# Reading an Interface on a PAS Domain-Containing Protein, Swap by Swap

The target is a PAS domain-containing protein from Alphaproteobacteria, and the binder is a 64-residue minibinder.

Target sequence: MIAANLRHATAESSRLTSVPPLQSDVEQELTAPPEALLDRPLHPKIRTLIEYWLSIRPAEAAVPGRVHFEPLDVPTLLPNLWLADVERAPALRFRYRLVGTHIARAFDGDPTGAYLDTLTPGSRDDRVEASLGTVATNGQASWRAGRPRLWRLHDYVRIERIYLPLAGDGRTVDMILAATLFLDRYGDEL

Starting binder sequence: SFAEKFRRFLEEVKKQFGTVDPELIDHFKNFFKWWPPEERKEAIEIFRKYGFELSDEELEEILA

Predicted starting complex, target first:
């Protein structure tokens, strides 16, 4: 009996099976009040941002405002954060206000100051603008996990992202607070 | 103030890891314009203390 061969084979098998399979290759998207999203399986960074957003909301407001958000309160999220201004006249549009370094890297540049609808014409997906529009209109959160819609990336890349409303008057959404994670097929951040 | 929070955050990172990775500091440069201009100058001084370098163009943009 060769015990050394058994230990070697076991170690190799353990290494190959230590990576969990993906929970889903299926597209998932949900619009809901932010607190309802916490009942779902979420990437820890997405959960952290939702919990932070809830913690800064004044008791009498439906939605926190820009003045309540402090980037230094969520320093580990900064690479994945982005904020967009909501413009309503003459039409509903979203303009990048601040973009974390991983988001800028996905654009191969800094999209700050650009409109979403002009920046991504080659990989445009009207569903992204529809999701942002829903948040701007109803003041709920939009969560999604699936393939990237804004970026042309390798086929294996997945994203998990959250869009959260901000409103200076506590009611009329004027900014979107977002986080987008770029994930491998096992759900690990790239 | 945000400058005090920023200094405290960097001191904690240095305490925990022995140094402040310049890549970590780079993540904050895109968020300087979130804060009032008067607070940005102090934050830039803190950045430089921890070895982060900003080009003249980046400084002009941040402080504008």
């Amino acid at each position: 009996m060769i015990a050394a061969n058994l230990r070697h084979a076991t170690a190799e098998s353990s290494r190959l099976t230590s990576v969990p399979p993906l929970q889903s290759d299926v597209e998932q998207e949900l619009t809901a009040p932010p607190e309802a999203l916490l009942d779902r399986p979420l990437h820890p960074k997405i959960r952290t941002l939702i919990e932070y957003w809830l913690s800064i909301r004044p008791a009498e407001a439906a939605v926190p405002g820009r003045v309540h958000f402090e980037p230094l309160d969520v320093p580990t999220l900064l690479p994945n954060l982005w904020l967009a201004d909501v413009e309503r006249a003459p039409a509903l549009r979203f303009r990048y206000r601040l973009v974390g370094t991983h988001i800028a890297r996905a654009f191969d540049g800094d999209p700050t100051g650009a409109y979403l609808d002009t920046l991504t014409p080659g990989s445009r997906d009207d569903r992204v603008e529809a999701s942002l529009g829903t948040v701007a209109t109803n003041g709920q959160a939009s969560w999604r996990a699936g393939r990237p819609r804004l970026w042309r990336l390798h086929d294996y890349v997945r994203i998990e992202r959250i869009y959260l409303p901000l409103a200076g008057d506590g009611r009329t959404v004027d900014m979107i607070l977002a986080a987008t994670l770029f994930l491998d097929r096992y759900g690990d951040e790239l | 103030s945000f400058a005090e929070k920023f200094r405290r955050f960097l001191e904690e990172v240095k305490k925990q890891f022995g140094t402040v990775d310049p890549e970590l500091i780079d993540h904050f440069k895109n968020f300087f314009k979130w804060w009032p201009p008067e607070e940005r100058k102090e934050a830039i001084e803190i950045f430089r203390k921890y070895g982060f370098e900003l080009s003249d163009e980046e400084l002009e943009e941040i402080l504008a």

Every structure and every verdict on binding below was computed; none of it was measured in a laboratory.

## 1. K5E + D26T

In the K5E + D26T variant, recognition of the target was predicted to be far poorer, so the starting design stayed the parent. Binder Lys5, on helix 1, had formed a salt bridge with target Asp73. Binder Asp26, on helix 2, only grazed target Thr101. The variant could not be placed reliably on the target, so its new contacts are unknown. A likely factor is charge: glutamate at position 5 would put a negative side chain where a positive one had been paired with an aspartate. The contribution of D26T cannot be separated.

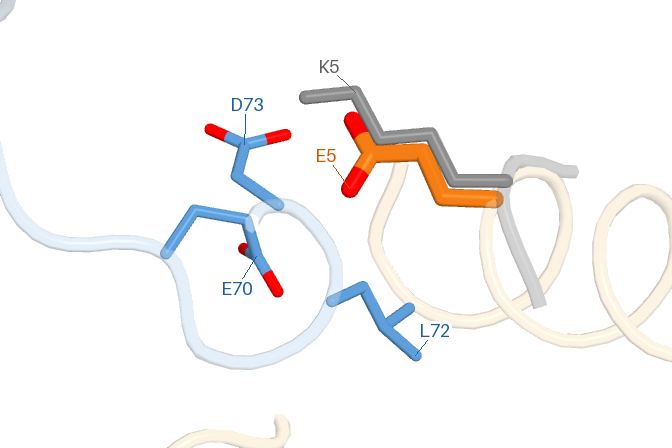
K5E, with the old side chain in gray, the new one in orange and target residues Glu70, Leu72 and Asp73 in blue, the variant being laid onto the earlier design's pose. Each close-up shows one of several predicted models, with close polar atoms joined by dashes; some don't hold up in repeat predictions, and the text doesn't count them.

## 2. F28W + F31P

Relative to the parent, F28W + F31P made the binder a far poorer predicted binder of the target, and it was not carried forward. Both positions are on helix 2. Phe28 had packed against target Leu72, Pro75 and Leu78, while Phe31 had covered Pro71, Leu78, Leu81, Leu98 and Gly100. No dependable docked arrangement emerged for the variant. Proline fits poorly inside a helix and is smaller than phenylalanine, so F31P plausibly hurt both the helix and the packing. Whether the larger tryptophan at position 28 also did harm is unclear.

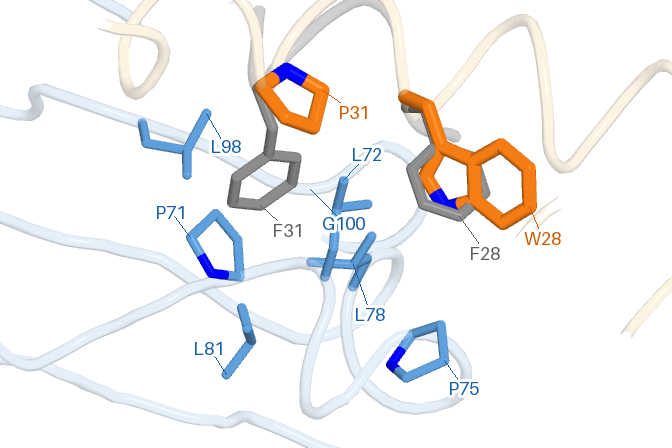
F28W and F31P beside target residues Pro71, Leu72, Pro75, Leu78, Leu81, Leu98 and Gly100.

## 3. V13E + W34V

Relative to the parent, V13E + W34V greatly weakened the predicted association with the target, and the starting design remained the parent. Val13, on helix 1, had no steady contact with the target. Trp34, on helix 2, had a great deal: it packed against Arg66, Phe69, Pro71, Leu83, Leu98 and Met175, and its side chain hydrogen-bonded to the backbone of Phe69. Again the model gave no trustworthy position for the variant. Valine is much smaller than tryptophan and has no side-chain hydrogen-bonding group, so it probably could not replace those contacts, though V13E came along with it.

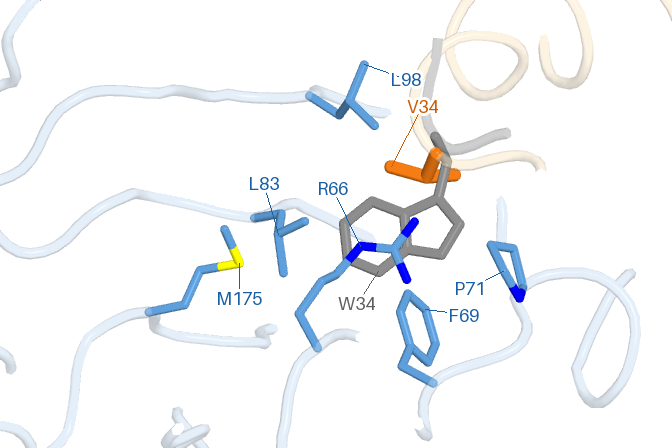
W34V beside target residues Arg66, Phe69, Pro71, Leu83, Leu98 and Met175.

## 4. N30T + F31W

N30T + F31W, within the binding region of the binder, was predicted to favor binding to the target, and this variant became the new parent. On helix 2, the side chain of Asn30 had hydrogen-bonded to the backbone of target Val99; Thr30 packed on Leu98 instead. Trp31 kept Pro71, Leu78, Leu81 and Leu98, gave up Gly100, and added Phe69 and Leu83. Its side chain also hydrogen-bonded to the backbone of Leu78. The larger aromatic surface at position 31 may explain the gain, but the two swaps were not tested apart.

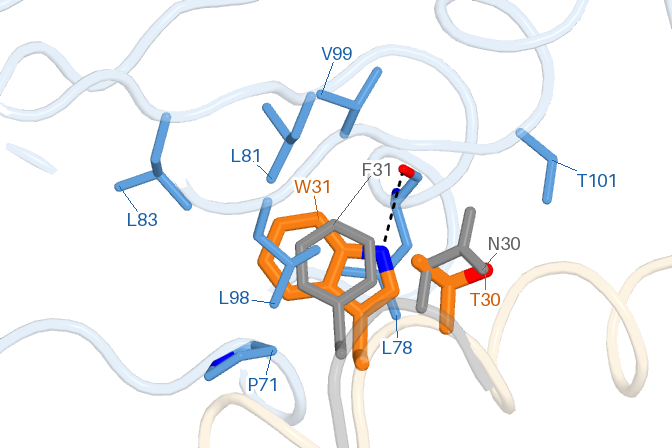
N30T and F31W beside target residues Pro71, Leu78, Leu81, Leu83, Leu98, Val99 and Thr101.

## 5. F28M + E38A

Scored: F28M + E38A. Verdict: a predicted gain, and the variant became the parent. In the previous parent, Phe28 on helix 2 packed on target Leu72 and Leu78. Met28 kept only Leu78. Residue 38, on helix 3, had no steady contact with the target either as glutamate or as alanine. The contacts therefore do not explain the improvement. They show only that a flexible, hydrophobic methionine could take the place of an aromatic ring at position 28 without a predicted penalty in this pairing.

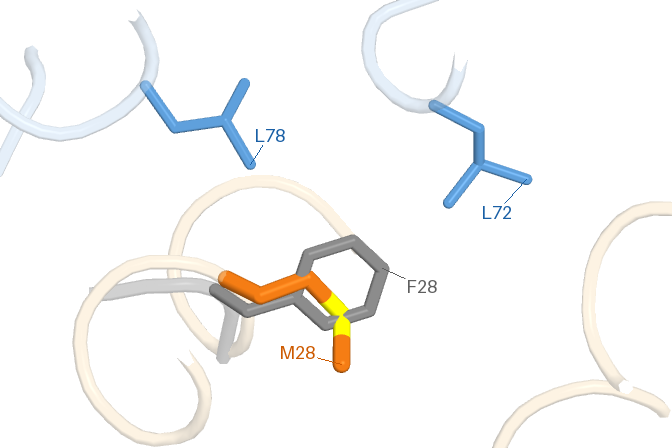
F28M beside target residues Leu72 and Leu78.

## 6. F9Y + T30W

In the F9Y + T30W variant, recognition of the target was predicted to be far poorer, and the parent was kept. On helix 1, Tyr9 packed on the same target residues as Phe9 had, Leu72 and Pro75. On helix 2, Thr30 had only brushed Leu98, Val99 and Thr101, whereas Trp30 packed on Val99, Ala104 and Asp110. Meanwhile, binder Trp31 lost its packing on Phe69 and its hydrogen bond to the backbone of Leu78. The bulky new side chain at 30 may have disturbed its neighbor, costing more than it brought.

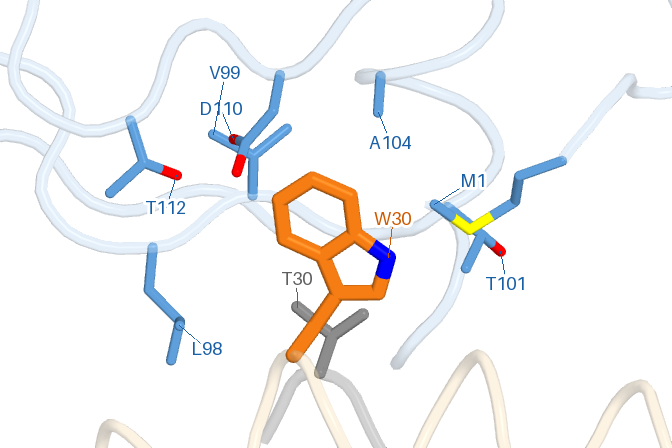
T30W beside target residues Met1, Leu98, Val99, Thr101, Ala104, Asp110 and Thr112.

## 7. F6H + L24M

Relative to the parent, F6H + L24M made a far poorer predicted binder of the target, so the parent did not change. Phe6, on helix 1, had packed on target Leu72, and His6 still did. On helix 2, Leu24 had packed on Pro75, but Met24 found no steady partner. Binder Met28 also lost its contact with Leu78, while His27 added packing on Thr101. Histidine is more polar than phenylalanine and so perhaps a weaker match for a leucine, but the pair leaves the blame unassigned.

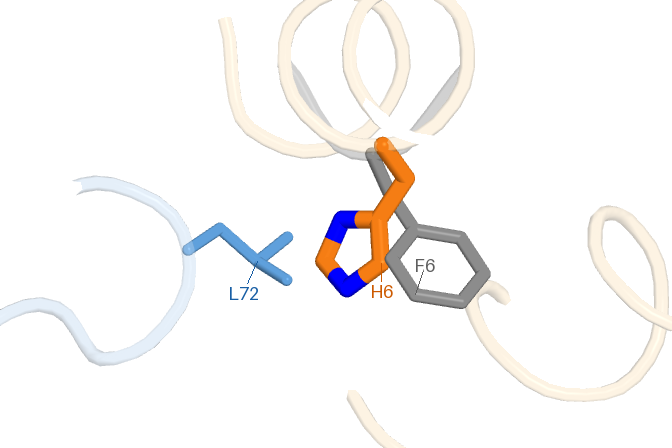
F6H beside target residue Leu72.

## 8. L24N + W31F

Relative to the parent, L24N + W31F greatly weakened the predicted association with the target, and the variant was set aside. In the parent, Leu24 packed on target Pro75, and Trp31 packed on Phe69, Pro71, Leu78, Leu81, Leu83 and Leu98 while hydrogen-bonding to the backbone of Leu78. The variant's binding position was too uncertain to read contacts from. Phenylalanine lacks tryptophan's side-chain hydrogen-bonding group and asparagine is polar where leucine was greasy; either change could have contributed.

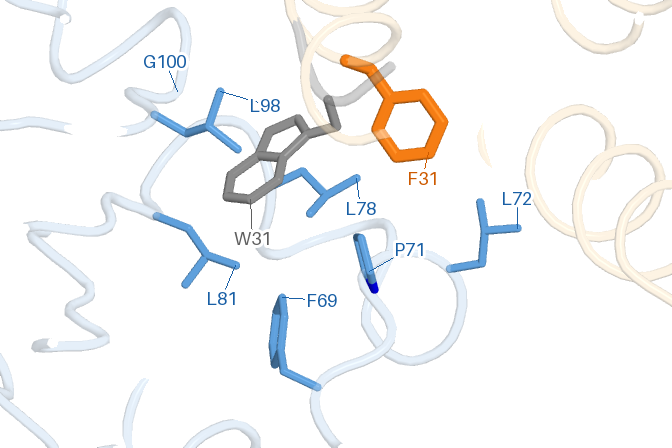
W31F beside target residues Phe69, Pro71, Leu72, Leu78, Leu81, Leu98 and Gly100.

## 9. F6W + E23M

F6W + E23M, within the binding region of the binder, was predicted to disfavor binding to the target, and the parent stood. Trp6 kept the packing on target Leu72. Residue 23, on helix 2, had no steady contact before or after. Elsewhere, binder His27 gained packing on Thr101, and Trp35 gained packing on Glu70 and Pro71. More contacts thus accompanied a worse prediction, and nothing in them explains why.

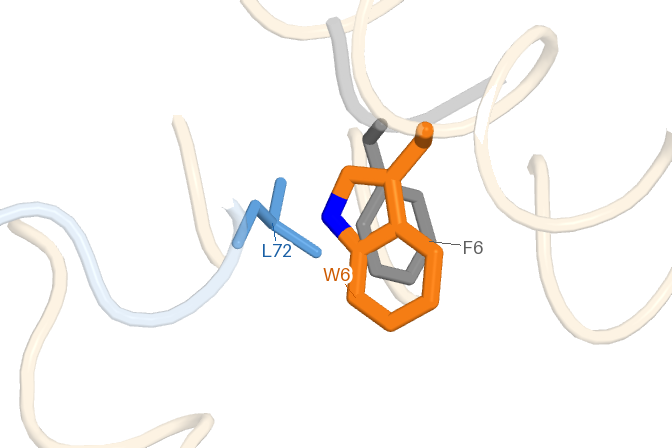
F6W beside target residue Leu72.

## 10. E23K + L24Y

Scored: E23K + L24Y. Verdict: a predicted loss, with no change of parent. Lys23, like Glu23, made no steady contact with the target. Its neighbor on helix 2 did change: Leu24 had packed on target Pro75, while Tyr24 merely skimmed Pro75 and Pro79. The larger, more polar tyrosine may suit this spot less well than leucine, though the charge reversal at 23 was never isolated.

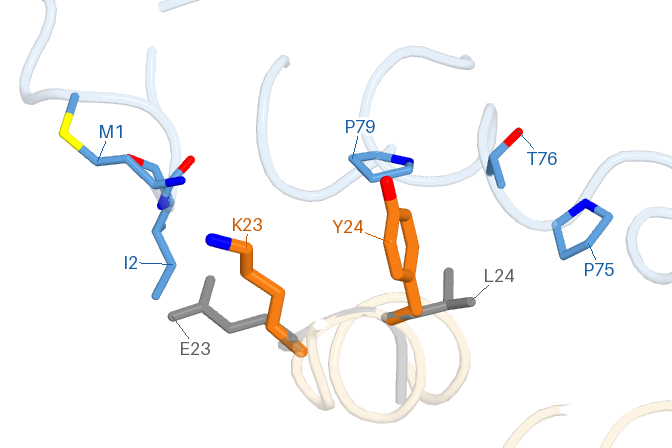
E23K and L24Y beside target residues Met1, Ile2, Pro75, Thr76 and Pro79.

## 11. F6Y + E23S

In the F6Y + E23S variant, recognition of the target was predicted to be poorer, and the parent was retained. Tyr6 still packed on target Leu72, as Phe6 had. Ser23 came only lightly against Thr101 and Arg105, where Glu23 had no steady contact. Binder His27 gained packing on Thr101, but Met28 lost Leu78. That lost hydrophobic contact may be part of the answer, although neither swap can be singled out.

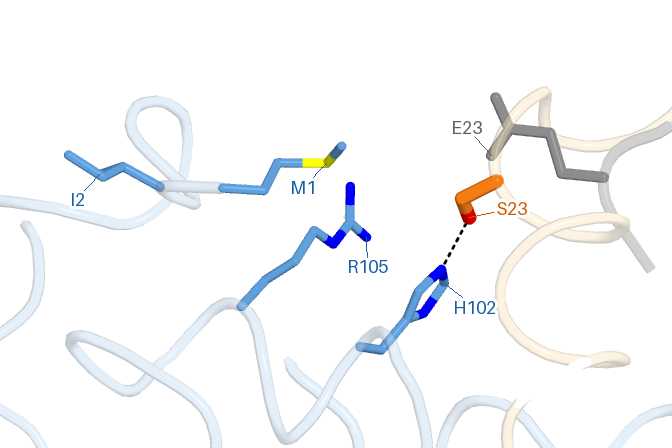
E23S beside target residues Met1, Ile2, His102 and Arg105.

## 12. L24K + E61R

Relative to the parent, L24K + E61R made a roughly equivalent predicted binder of the target, and the parent was left in place. Lys24 lost the packing that Leu24 had on target Pro75. On helix 4, Glu61 had sat near target Asp110, two negative charges close together; Arg61 removed that clash but formed no steady contact of its own. A small cost at 24 and a small relief at 61 might have cancelled out, but the pair cannot show this.

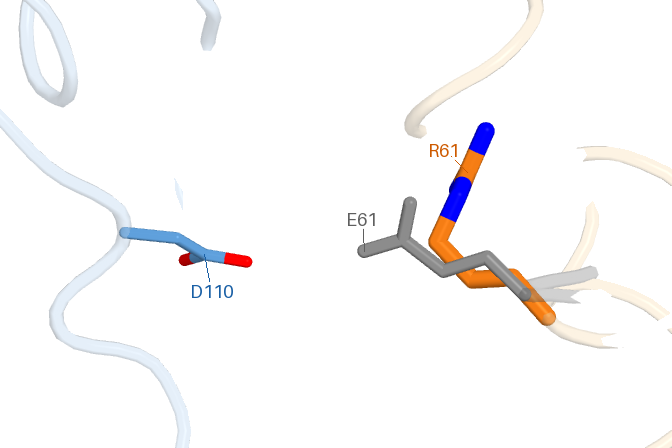
E61R beside target residue Asp110.

## 13. F6M + W31F

Relative to the parent, F6M + W31F weakened the predicted association with the target, so the parent held. Met6 kept its packing on target Leu72. Phe31 retained Pro71, Leu78, Leu81 and Leu98 and regained Gly100, but lost Phe69, Leu83 and the hydrogen bond to the backbone of Leu78. Binder Met28 also let go of Leu78. The smaller ring at 31 plausibly accounts for some of the loss, with F6M a possible contributor.

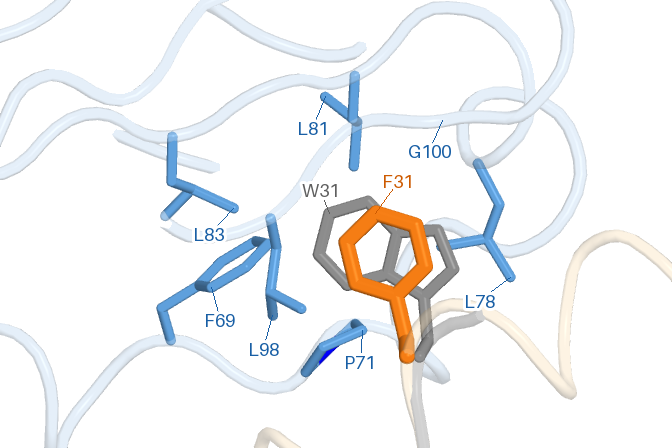
W31F beside target residues Phe69, Pro71, Leu78, Leu81, Leu83, Leu98 and Gly100.

## 14. F9D + D21P

F9D + D21P, within the binding region of the binder, was predicted to disfavor binding to the target strongly, and it was dropped. Phe9, on helix 1, had packed on target Leu72 and Pro75. Asp9 lost both and lay close to Asp73, another negative charge. Residue 21, in a loop, had no steady contact in either form. Losing a hydrophobic side chain while gaining charge repulsion is a reasonable explanation, though the new proline could also have mattered.

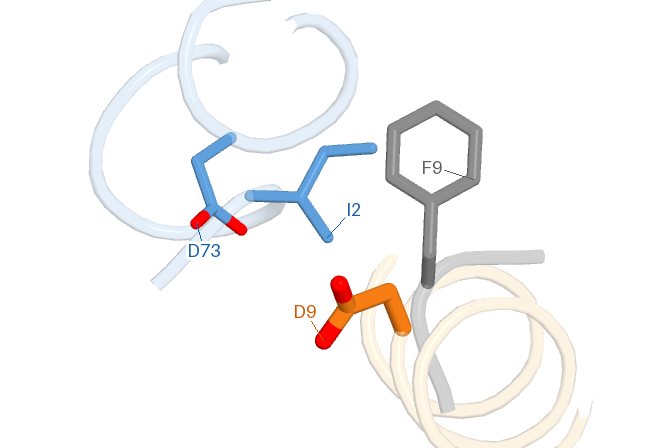
F9D beside target residues Ile2 and Asp73, with the old binder laid onto the new pose.

## 15. F17Y + M28L

Scored: F17Y + M28L. Verdict: a predicted gain, and this variant became the parent. Residue 17, in a loop, had no steady contact with the target as phenylalanine or as tyrosine. On helix 2, Leu28 packed on target Leu78, just as Met28 had. Leucine keeps the position hydrophobic, but the listed contacts are unchanged and do not reveal the source of the improvement.

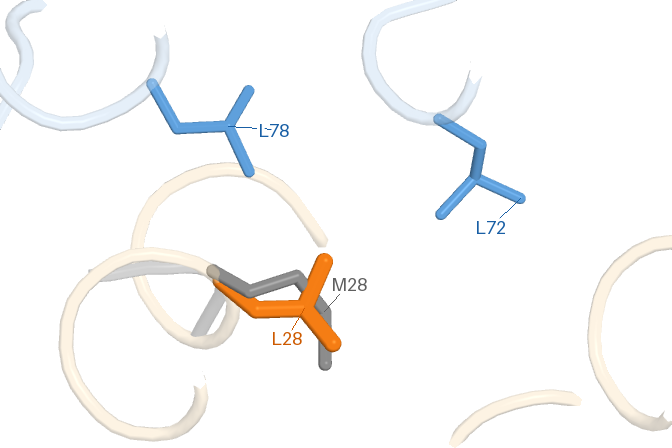
M28L beside target residues Leu72 and Leu78.

## 16. W34Y + E53K

In the W34Y + E53K variant, recognition of the target was predicted to be far poorer, and the parent was kept. Tyr34 still packed on target Arg66, Phe69, Pro71 and Leu83, but lost Leu98 and Met175. The backbone hydrogen bond from residue 34 to Arg66 remained, and the tyrosine side chain bonded to the backbones of both Arg66 and Phe69. Residue 53, in a loop, had no steady contact throughout. Tyrosine's smaller ring system probably left too little hydrophobic cover, despite the extra hydrogen bond.

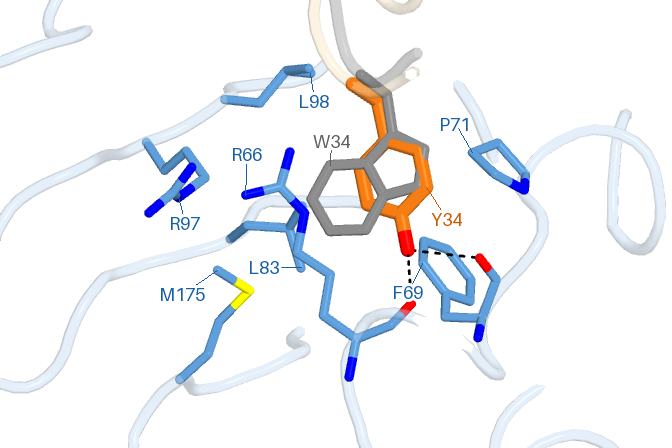
W34Y beside target residues Arg66, Phe69, Pro71, Leu83, Arg97, Leu98 and Met175.

## 17. L24N + W34Y

Relative to the parent, L24N + W34Y made a far poorer predicted binder of the target, and it was not adopted. Tyr34 again lost Leu98 and Met175 while gaining a side-chain hydrogen bond to the backbone of Arg66. Asn24 also lost Leu24's packing on Pro75. Reduced hydrophobic contact at both positions fits the result, without showing how much each contributed.

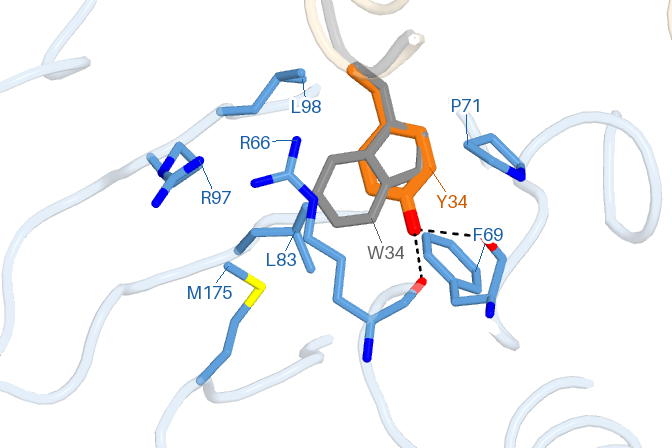
W34Y, from the variant that also carried L24N, beside target residues Arg66, Phe69, Pro71, Leu83, Arg97, Leu98 and Met175.

## The best design

The best design overall was the F17Y + M28L variant from trial 15, predicted to be a far better binder than the starting design. It differs from the start by F17Y, F28L, N30T, F31W and E38A.

Final binder sequence: SFAEKFRRFLEEVKKQYGTVDPELIDHLKTWFKWWPPAERKEAIEIFRKYGFELSDEELEEILA

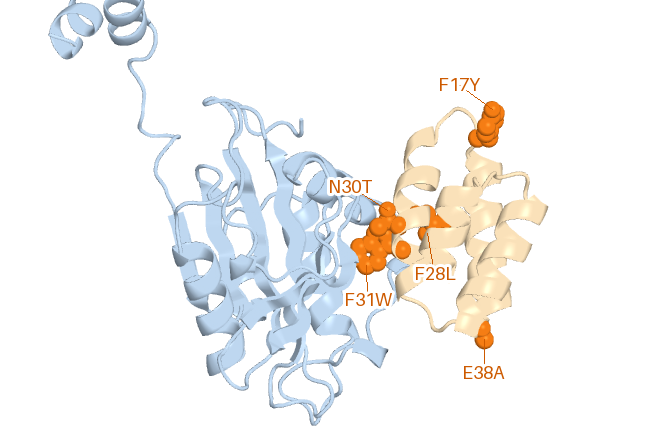
The whole final complex, with the target in pale blue, the binder in pale orange and the side chains that differ from the start as orange spheres.

## What this target wants from a binder

The predictions favor a helix 2 that presents two tryptophans to the target's hydrophobic surface. Position 34 looks least forgiving: valine and tyrosine both came with large predicted losses. At 31, tryptophan came with a gain, and variants returning to phenylalanine fared worse. Position 28 favors a medium-sized hydrophobic side chain, with methionine and then leucine appearing in improved variants. Position 30 is better kept small, since threonine accompanied a gain and tryptophan a large loss.

On helix 1, the predictions favor phenylalanine at 6 and 9. Every replacement tried there came with a loss, even when packing on Leu72 survived. Lysine at 5 suits Asp73, and added negative charge near that aspartate is best avoided.

Position 24 is less settled. Leucine packs on Pro75, and methionine, asparagine and tyrosine all appeared in poorer variants, yet lysine was tolerated alongside E61R. Position 61 may not need its glutamate, which sits near Asp110. Because every trial paired two swaps, these are leanings rather than isolated effects, and contact lists alone did not always foretell the predicted outcome.